# Reading the interface between a minibinder and a TetR family regulator

The surface this binder covers is mostly helical, with hydrophobic side chains lying among arginines and acidic residues. It belongs to a TetR family transcriptional regulator from Anaeromyxobacter, and the binder is a 90-residue miniprotein. Every structure and binding effect described here is computed rather than measured.

Target sequence: MRVKPARDERQEKADEPALRRRILEAAFTAFAELGYSRTSTREIATRAHVSKRDLYAHVGNKLQLLIECIRDRSARFPVAAELPDSTDREMLQAALTRFGQRFLTEVTDPDVVEVFRLAIAEANSAPEVARALEEFGREKARSALRGALTNARERAIVAGEPAAMTREFLALLWGDLAMNLLLRTVKTPNEREIAARSADAARALLALHPAPKRRRSRN

Starting binder: GKSAEDLFELLKKLKIKDPKDIFKIQLKIALVIAESGNLEEGRKEAHEFSDKLMKYLKEKGYSELIRDAFSDAYLSEVLKSLAKKKEKKK

Here is the predicted structure of the unmutated complex.
Amino acid sequence: MRVKPARDERQEKADEPALRRRILEAAFTAFAELGYSRTSTREIATRAHVSKRDLYAHVGNKLQLLIECIRDRSARFPVAAELPDSTDREMLQAALTRFGQRFLTEVTDPDVVEVFRLAIAEANSAPEVARALEEFGREKARSALRGALTNARERAIVAGEPAAMTREFLALLWGDLAMNLLLRTVKTPNEREIAARSADAARALLALHPAPKRRRSRN
Amino acid sequence: GKSAEDLFELLKKLKIKDPKDIFKIQLKIALVIAESGNLEEGRKEAHEFSDKLMKYLKEKGYSELIRDAFSDAYLSEVLKSLAKKKEKKK
């Protein structure tokens, strides 16, 4: 029996994230195009140019593929590092605008919206799918926003509860867009519309949360 | 002032059958309420109404994703109206 060289094992491990991502990209588009019930692992393997055996060995069954597709796609969401601490309201507004553009670009992708519809249909029978979708970028986005808004409050840039401001910003950012995309009453927004919506959301949040008028007590 | 709970109970009495229609009517009523009070009270009522809408949709068996989409649409419209009102007072 031959033992693989250590170098070959390292190369295989280094290549596995790329192969896995190719499989998950193929699965994601297949699910968005065909729906969950009509998508087979054979169809996914064909799109990814892998054998069905290799696909199963790397990812697992169809339900695991859907869950991993959702999780893989969520890695594209903006993280806390993209919301650096702001020293004034103008910096905060610009940071929120850029964060909003990144967030909306990801969540308005037509394939993402279709997977949202698919996950809604599967939520009652497969709670793991619903959990993965609830984790789809939202918790990372909420955490990043809450941190930036907590810092902004501490610097007296805004007044208010950071958790509430986070919810308000996401609501202003999404507006009726999420509902309308899910119900197919509007088309995917283009880059200009995303930029305008993000800027408007940031301006509206700051208009609702002026800097506090504080009288400091000297210790 | 009018409470968000009073308006929610009124909407339930209207027996609106389509969730999309319920949302549109709730949004219009909540917007009128938010614009009739002071901005802080309007924001507070918007949050309360959004929370009650989330609870109602949970009782109807909607997923959390759908509940968020409806709640965000409602909250967004009220917040936009309040923000525009704040800008006009400058």
């Amino acid at each position: 029996m031959r033992v693989k060289p250590a170098r070959d094992e390292r190369q295989e491990k280094a290549d596995e994230p790329a192969l896995r991502r190719r499989i998950l990209e193929a699965a994601f588009t297949a699910f968005a195009e065909l729906g969950y019930s009509r998508t087979s692992t054979r169809e996914i393997a064909t799109r990814a140019h892998v054998s069905k055996r290799d696909l199963y060995a790397h990812v697992g069954n169809k339900l695991q593929l859907l869950i991993e597709c959702i999780r893989d796609r969520s890695a594209r969401f903006p993280v806390a590092a993209e919301l650096p601490d702001s020293t004034d309201r103008e910096m905060l507004q610009a940071a929120l605008t850029r964060f909003g553009q990144r967030f909306l670009t990801e969540v308005t992708d037509p394939d993402v919206v279709e997977v949202f519809r698919l996950a809604i249909a599967e939520a009652n029978s497969a709670p793991e799918v619903a959990r993965a979708l609830e984790e789809f970028g939202r918790e990372k986005a909420r955490s990043a926003l809450r941190g930036a808004l907590t810092n902004a409050r501490e610097r007296a840039i805004v007044a208010g509860e950071p958790a509430a401001m986070t919810r308000e910003f996401l609501a202003l950012l999404w507006g009726d867009l999420a509902m309308n995309l899910l119900l197919r009453t509007v088309k995917t927004p283009n880059e200009r519309e995303i930029a305008a919506r993000s800027a408007d959301a940031a301006r509206a949040l700051l208009a609702l949360h002026p800097a506090p008028k504080r009288r400091r007590s000297r210790n | 002032g009018k409470s968000a709970e009073d308006l929610f109970e009124l909407l339930k009495k209207l027996k609106i059958k389509d969730p999309k229609d319920i949302f549109k009517i709730q949004l219009k009523i909540a917007l009128v309420i938010a614009e009739s009070g002071n901005l802080e009270e309007g924001r507070k009522e918007a949050h309360e109404f959004s929370d009650k809408l989330m609870k109602y949709l949970k009782e109807k068996g909607y997923s959390e994703l759908i509940r968020d989409a409806f709640s965000d649409a409602y909250l967004s419209e009220v917040l936009k109206s309040l923000a525009k009102k704040k800008e006009k007072k400058k």

Each mutant of the binder is made from, and compared with, the best sequence so far, which we call the working design.

## 1. D51P

Binder D51, in helix 3, forms a salt bridge with target R167. Which way does D51P shift affinity?

Downward; predicted affinity drops sharply. The mutant has no reliable placement on the target. Proline removes the charge and probably distorts the helix too, and we cannot separate these costs.

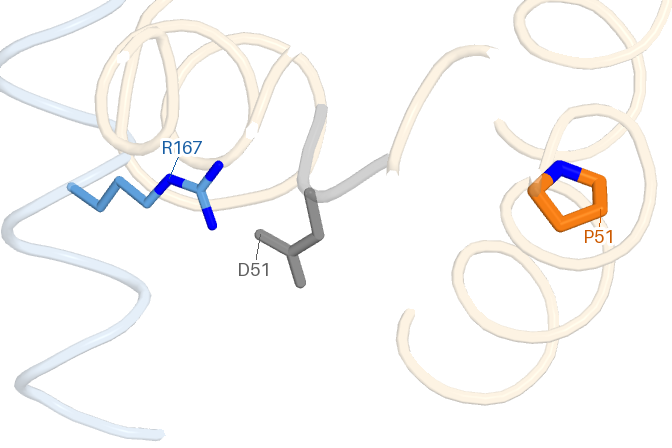
D51P, overlaid on the earlier pose beside target R167, with the old side chain gray, the new one orange and the target blue. These views use one predicted model apiece and draw its polar contacts as dashes; only those that persist from model to model count as bonds in the text.

## 2. D72P

Binder D72, in helix 4, only grazes target A171 and G175. Say we introduce D72P: gain, loss, or no real change?

A large predicted loss, with no dependable binding geometry. Proline lacks the backbone hydrogen a helix needs, so it likely disrupts the helix carrying most of the interface.

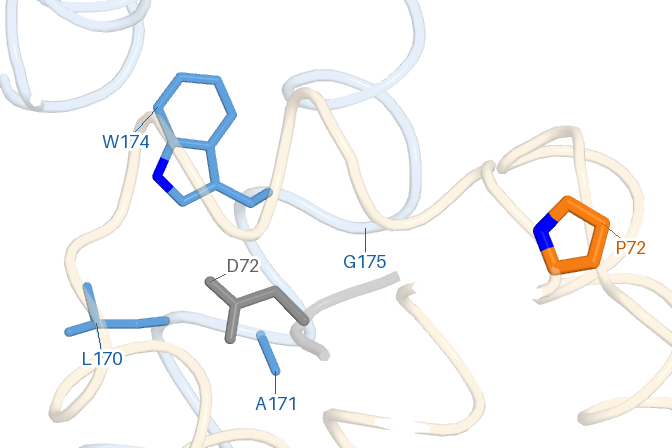
D72P, overlaid on the earlier pose near target A171, W174 and G175.

## 3. L79V

Binder L79, in helix 4, nestles against target E168, L172 and L208. What's the binding outcome of L79V?

A steep predicted reduction, and the binder's placement becomes uncertain. Valine is still hydrophobic, but it probably reaches this patch poorly, and its branching near the backbone suits helices less well.

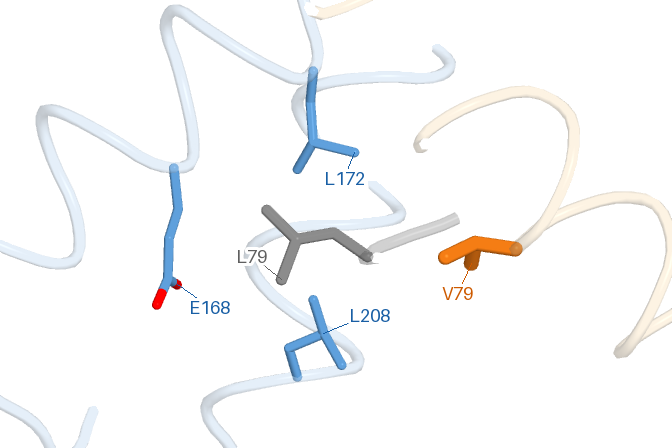
L79V, overlaid on the earlier pose among target E168, L172 and L208.

## 4. L82N

Binder L82, further along helix 4, just brushes target L208. Should L82N go into an affinity-maturation round?

No; it is predicted to undermine binding badly. Asparagine brushes the same residue, so the contacts do not explain the result. Lower hydrophobicity or a less stable helix might.

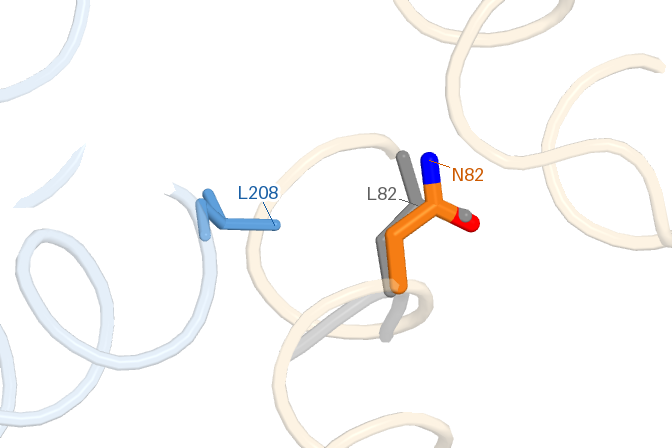
L82N beside target L208.

## 5. S63A

Binder S63, in the loop before helix 4, makes glancing contact with target I120 and A123. Were the binder to carry S63A, how would it fare?

Far worse than the working design, by prediction, with no convincing bound arrangement. A serine at the start of a helix often caps it by hydrogen bonding to the backbone, and alanine may forfeit that support.

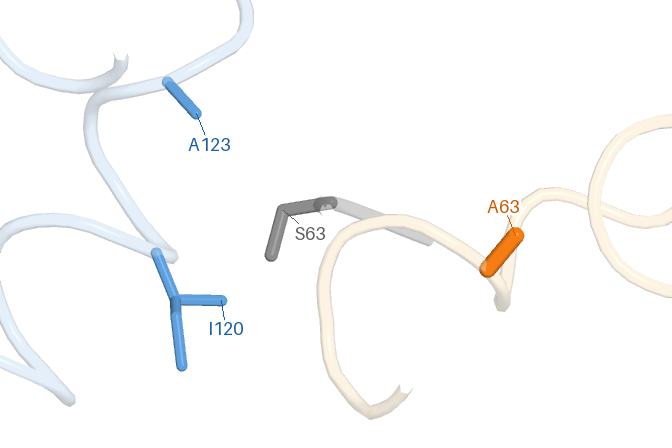
S63A, overlaid on the earlier pose near target I120 and A123.

## 6. L82G

Return to binder L82 and its faint contact with target L208. True or false: L82G boosts affinity.

False; computed affinity falls a long way, and the complex is poorly defined. Glycine removes the hydrophobic side chain and frees the backbone, which may fray helix 4.

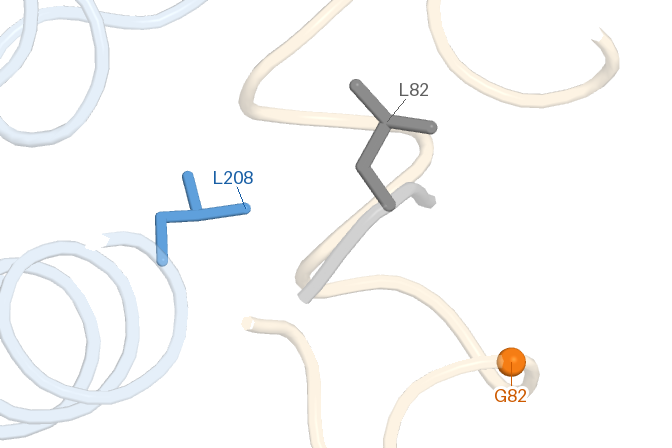
L82G, overlaid on the earlier pose beside target L208.

## 7. E64L

Binder E64, at the start of helix 4, rests against target E134, another negative charge. In which direction does E64L move affinity?

Steeply downward in the prediction, leaving no trustworthy placement. The apparent repulsion gives no warning of this. Perhaps glutamate stabilizes the helix's amino end, or leucine is ill suited to these polar surroundings.

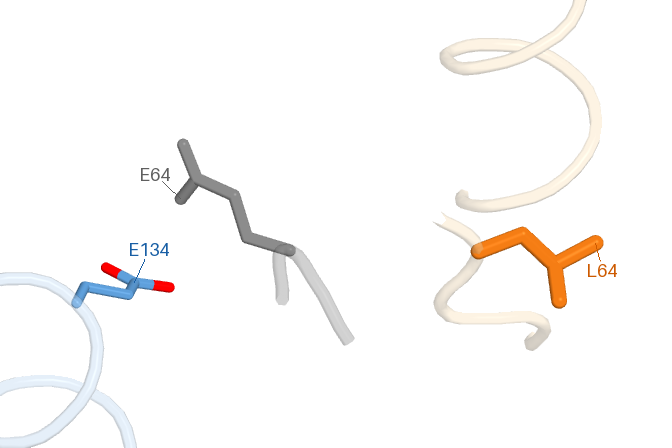
E64L, overlaid on the earlier pose beside target E134.

## 8. R43E

Binder R43, in helix 3, makes a salt bridge with target E168. Suppose we build in R43E: does binding gain, lose, or hold steady?

It is predicted to lose heavily, and no clear binding mode emerges. Reversing the charge probably turns an attraction into a repulsion.

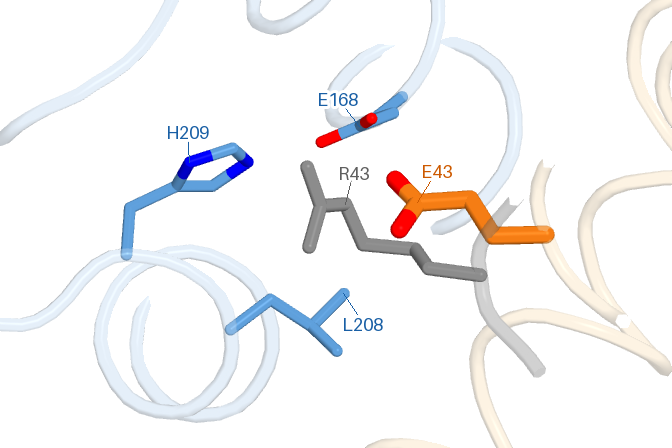
R43E with target E168, L208 and H209.

## 9. L82F

Binder L82 lies at the fringe of the interface, just reaching target L208. What does L82F do to binding?

It reduces predicted binding, though the light contact remains. Phenylalanine costs less than asparagine or glycine, suggesting that hydrophobic character helps here and that leucine's shape or helical preference adds something more.

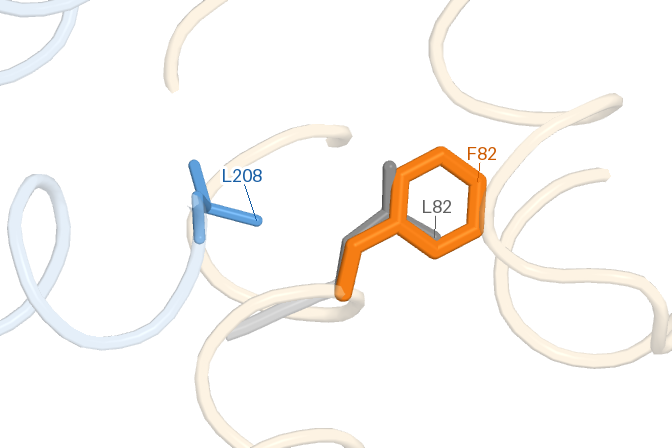
L82F beside target L208.

## 10. L79N

Binder L79 sits against target E168, L172 and L208. Does L79N deserve a place in affinity maturation?

No; modelled binding is much weaker, and the docked position is unreliable. A short polar amide is probably a poor partner for the two target leucines.

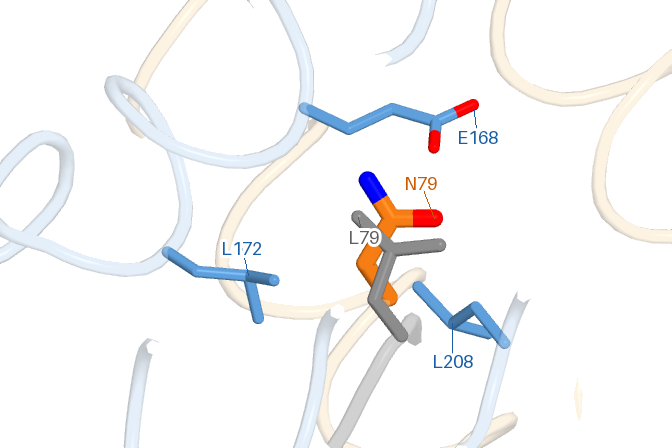
L79N with target E168, L172 and L208.

## 11. L27Q

Binder L27, in helix 2, has no persistent contact with the target. How would a binder carrying L27Q compare with the working design?

It is predicted to bind better, and L27Q is carried forward. Glutamine makes no lasting target contact either, but binder E77 no longer sits close to the like charge of target D176. A subtle change in the binder's packing or seating may be responsible, though direct contacts cannot tell us.

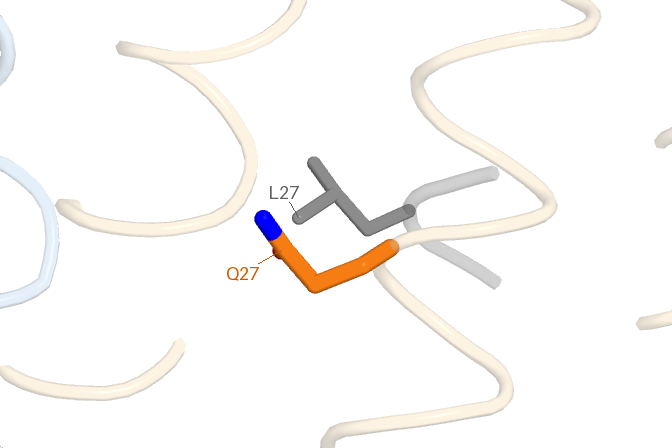
L27Q, with no target residue near enough to be drawn.

## 12. D68Y

Binder D68, in helix 4, lies against target R138 and forms a salt bridge with it, while sitting near the negative target E134. True or false: D68Y raises affinity.

False; predicted affinity goes down. Tyrosine contacts target R138 and R167 and hydrogen bonds to target R142. Among these arginines, the new contacts apparently fail to repay the lost negative charge.

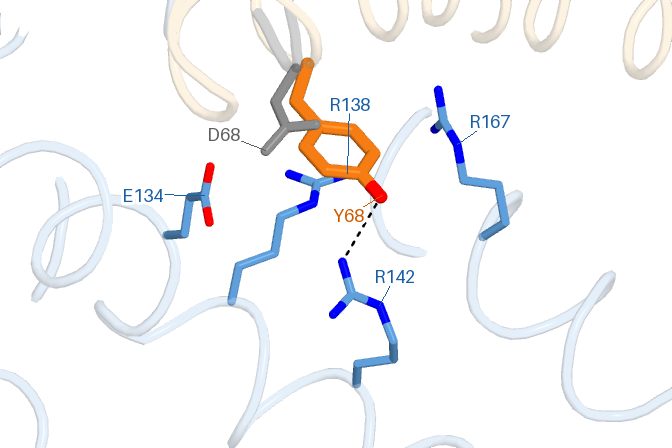
D68Y with target E134, R138, R142 and R167.

## 13. L79K

Binder L79 still meets target E168, L172 and L208. Which way do you expect L79K to push affinity?

Far downward, according to the computation, with no credible placement. One might imagine lysine pairing with target E168, but burying a charge against two leucines likely costs more than that could return.

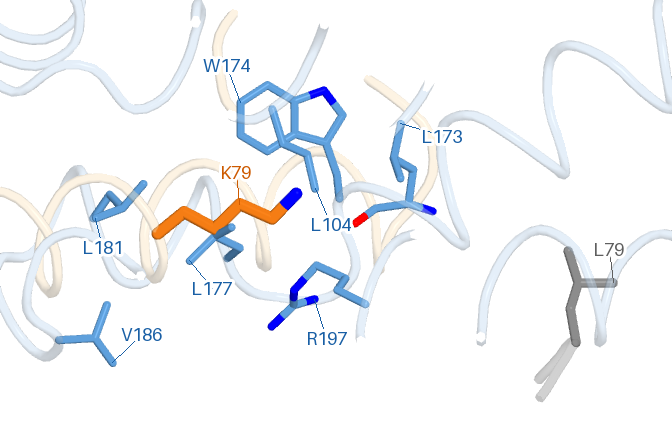
L79K, overlaid on the earlier pose, with target residues including L173, W174, L177 and R197.

## 14. D72S

In the working design, binder D72 now forms a salt bridge with target R138 and presses against target A171 and W174. Say we make D72S: gain, loss, or no real change?

A predicted gain, so D72S joins L27Q. Serine only skims target A171, W174 and G175, while binder H47 gains contact with target R167, and binder L65 with target R138. Removing a charge from a largely nonpolar spot may let the interface settle, outweighing the lost salt bridge.

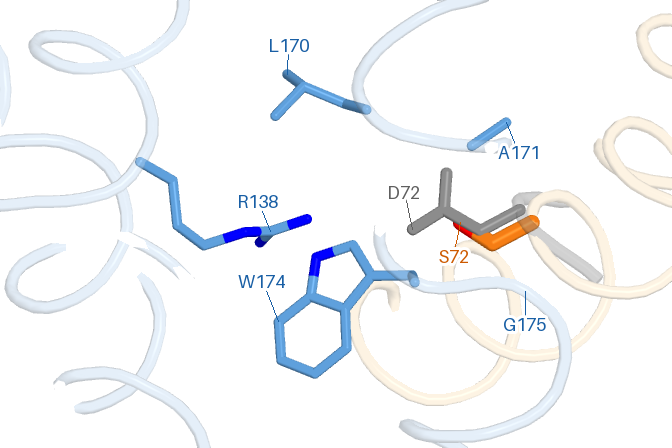
D72S with target R138, A171, W174 and G175.

## 15. A69I

Binder A69, in helix 4, fits against target A178 and M179. What happens to binding with A69I?

A large computed reduction. Isoleucine touches the same residues, but binder A73 loses its backbone hydrogen bond with target G175, and binder H47 loses contact with target R167. The added bulk probably props the surfaces apart.

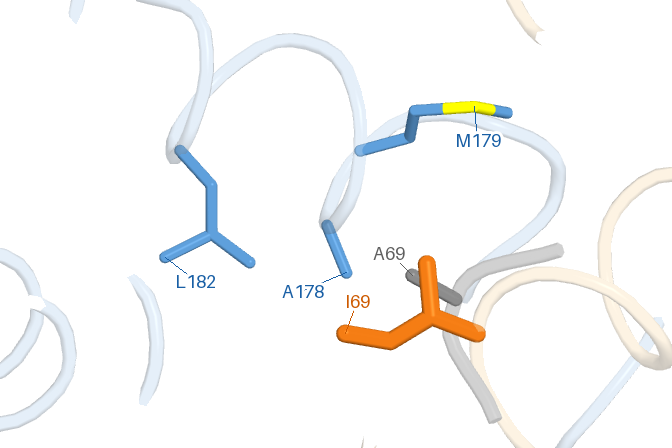
A69I with target A178, M179 and L182.

## 16. R43W

Binder R43 retains its salt bridge with target E168. Should we take R43W into affinity maturation?

No; it is expected to weaken binding. Tryptophan lies against target E168 and hydrogen bonds to it. Binder E64 and K86 gain contacts with target E134 and P210 respectively, but the two contacts that came with D72S disappear. A neutral hydrogen bond seems an incomplete substitute for the charge pair.

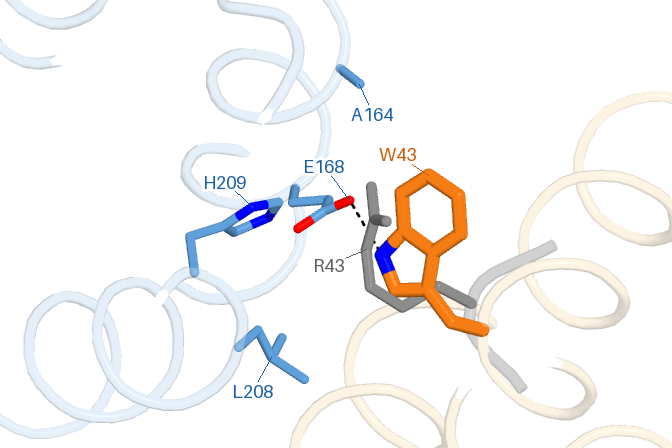
R43W with target A164, E168, L208 and H209.

## 17. S72M

Binder S72 lightly meets target A171, W174 and G175. Were the binder to carry S72M, how would it fare?

About on par in predicted binding, so serine stays. Methionine makes fuller contact with target A171 and W174, and binder S76 gains a hydrogen bond to the backbone of target A171. Since two such different residues perform alike, being uncharged may matter more here than size, provided the helix stays intact.

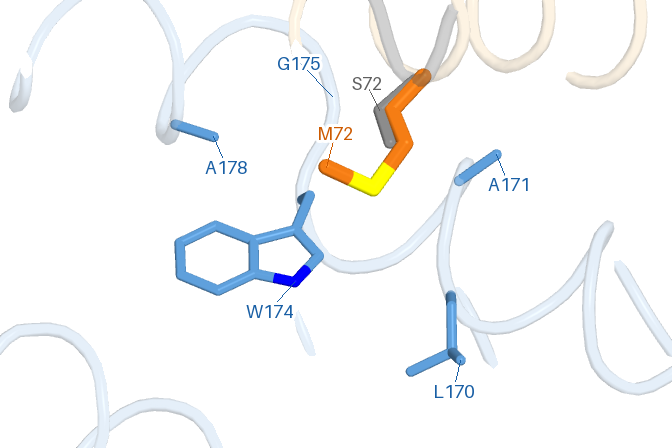
S72M with target A171, W174, G175 and A178.

## 18. S63R

Binder S63 remains in its loop, just within reach of target I120 and A123. True or false: S63R strengthens binding.

False; predicted affinity plunges, and the bound arrangement is uncertain. With both small alanine and long arginine faring badly, a particular structural role for serine, such as helix capping, is plausible.

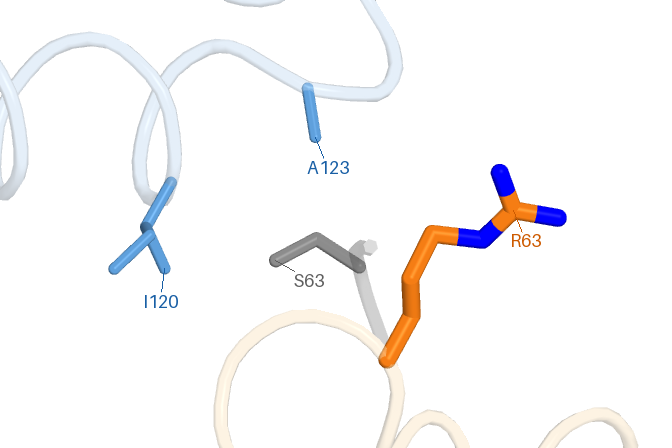
S63R, overlaid on the earlier pose near target I120 and A123.

## What this target wants from a binder

The best design carries L27Q+D72S. It is predicted to bind far better than the starting binder, with a confidently modelled interface.

Final binder: GKSAEDLFELLKKLKIKDPKDIFKIQQKIALVIAESGNLEEGRKEAHEFSDKLMKYLKEKGYSELIRDAFSSAYLSEVLKSLAKKKEKKK

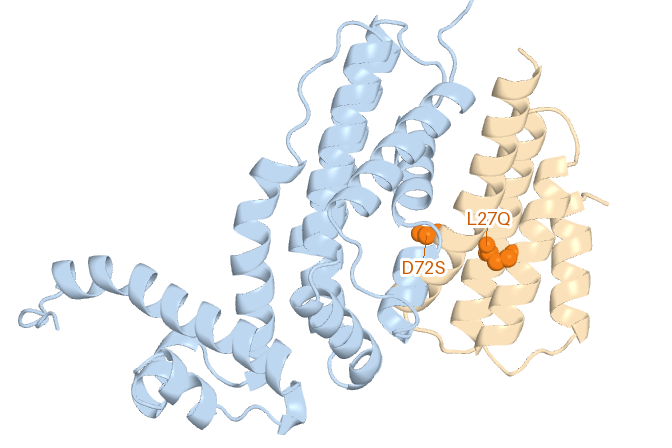
The whole final complex, with the target pale blue, the binder pale orange and the L27Q+D72S side chains as orange spheres.

The predictions favor a hydrophobic face along binder helix 4. Binder L65 and I66 cover target I120, L75 meets target A171, and F70, joined by F23 from helix 2, meets target M179. These roles come from the modelled structure alone. The mutants support leucine at binder position 79, against target L172 and L208, leucine at 82, and a small alanine at 69, where the two proteins approach closely.

Around that face, the predictions favor complementary charges: binder R43 with target E168, binder D68 with target R138, and binder D51 with target R167, although only proline is tried at 51. Binder E87 adds an untested salt bridge with target R203. Elsewhere on the binder, they favor uncharged serine or methionine at 72, glutamine at 27, and keeping S63 and E64 where helix 4 begins.

They disfavor proline in the interface helices, a shorter, polar or charged residue at binder position 79, bulk at 69, and trading the charges at 43 and 68 for aromatic contacts. They also counsel care with binder S63 and L82, which hardly meet the target yet lose predicted affinity with every replacement tried.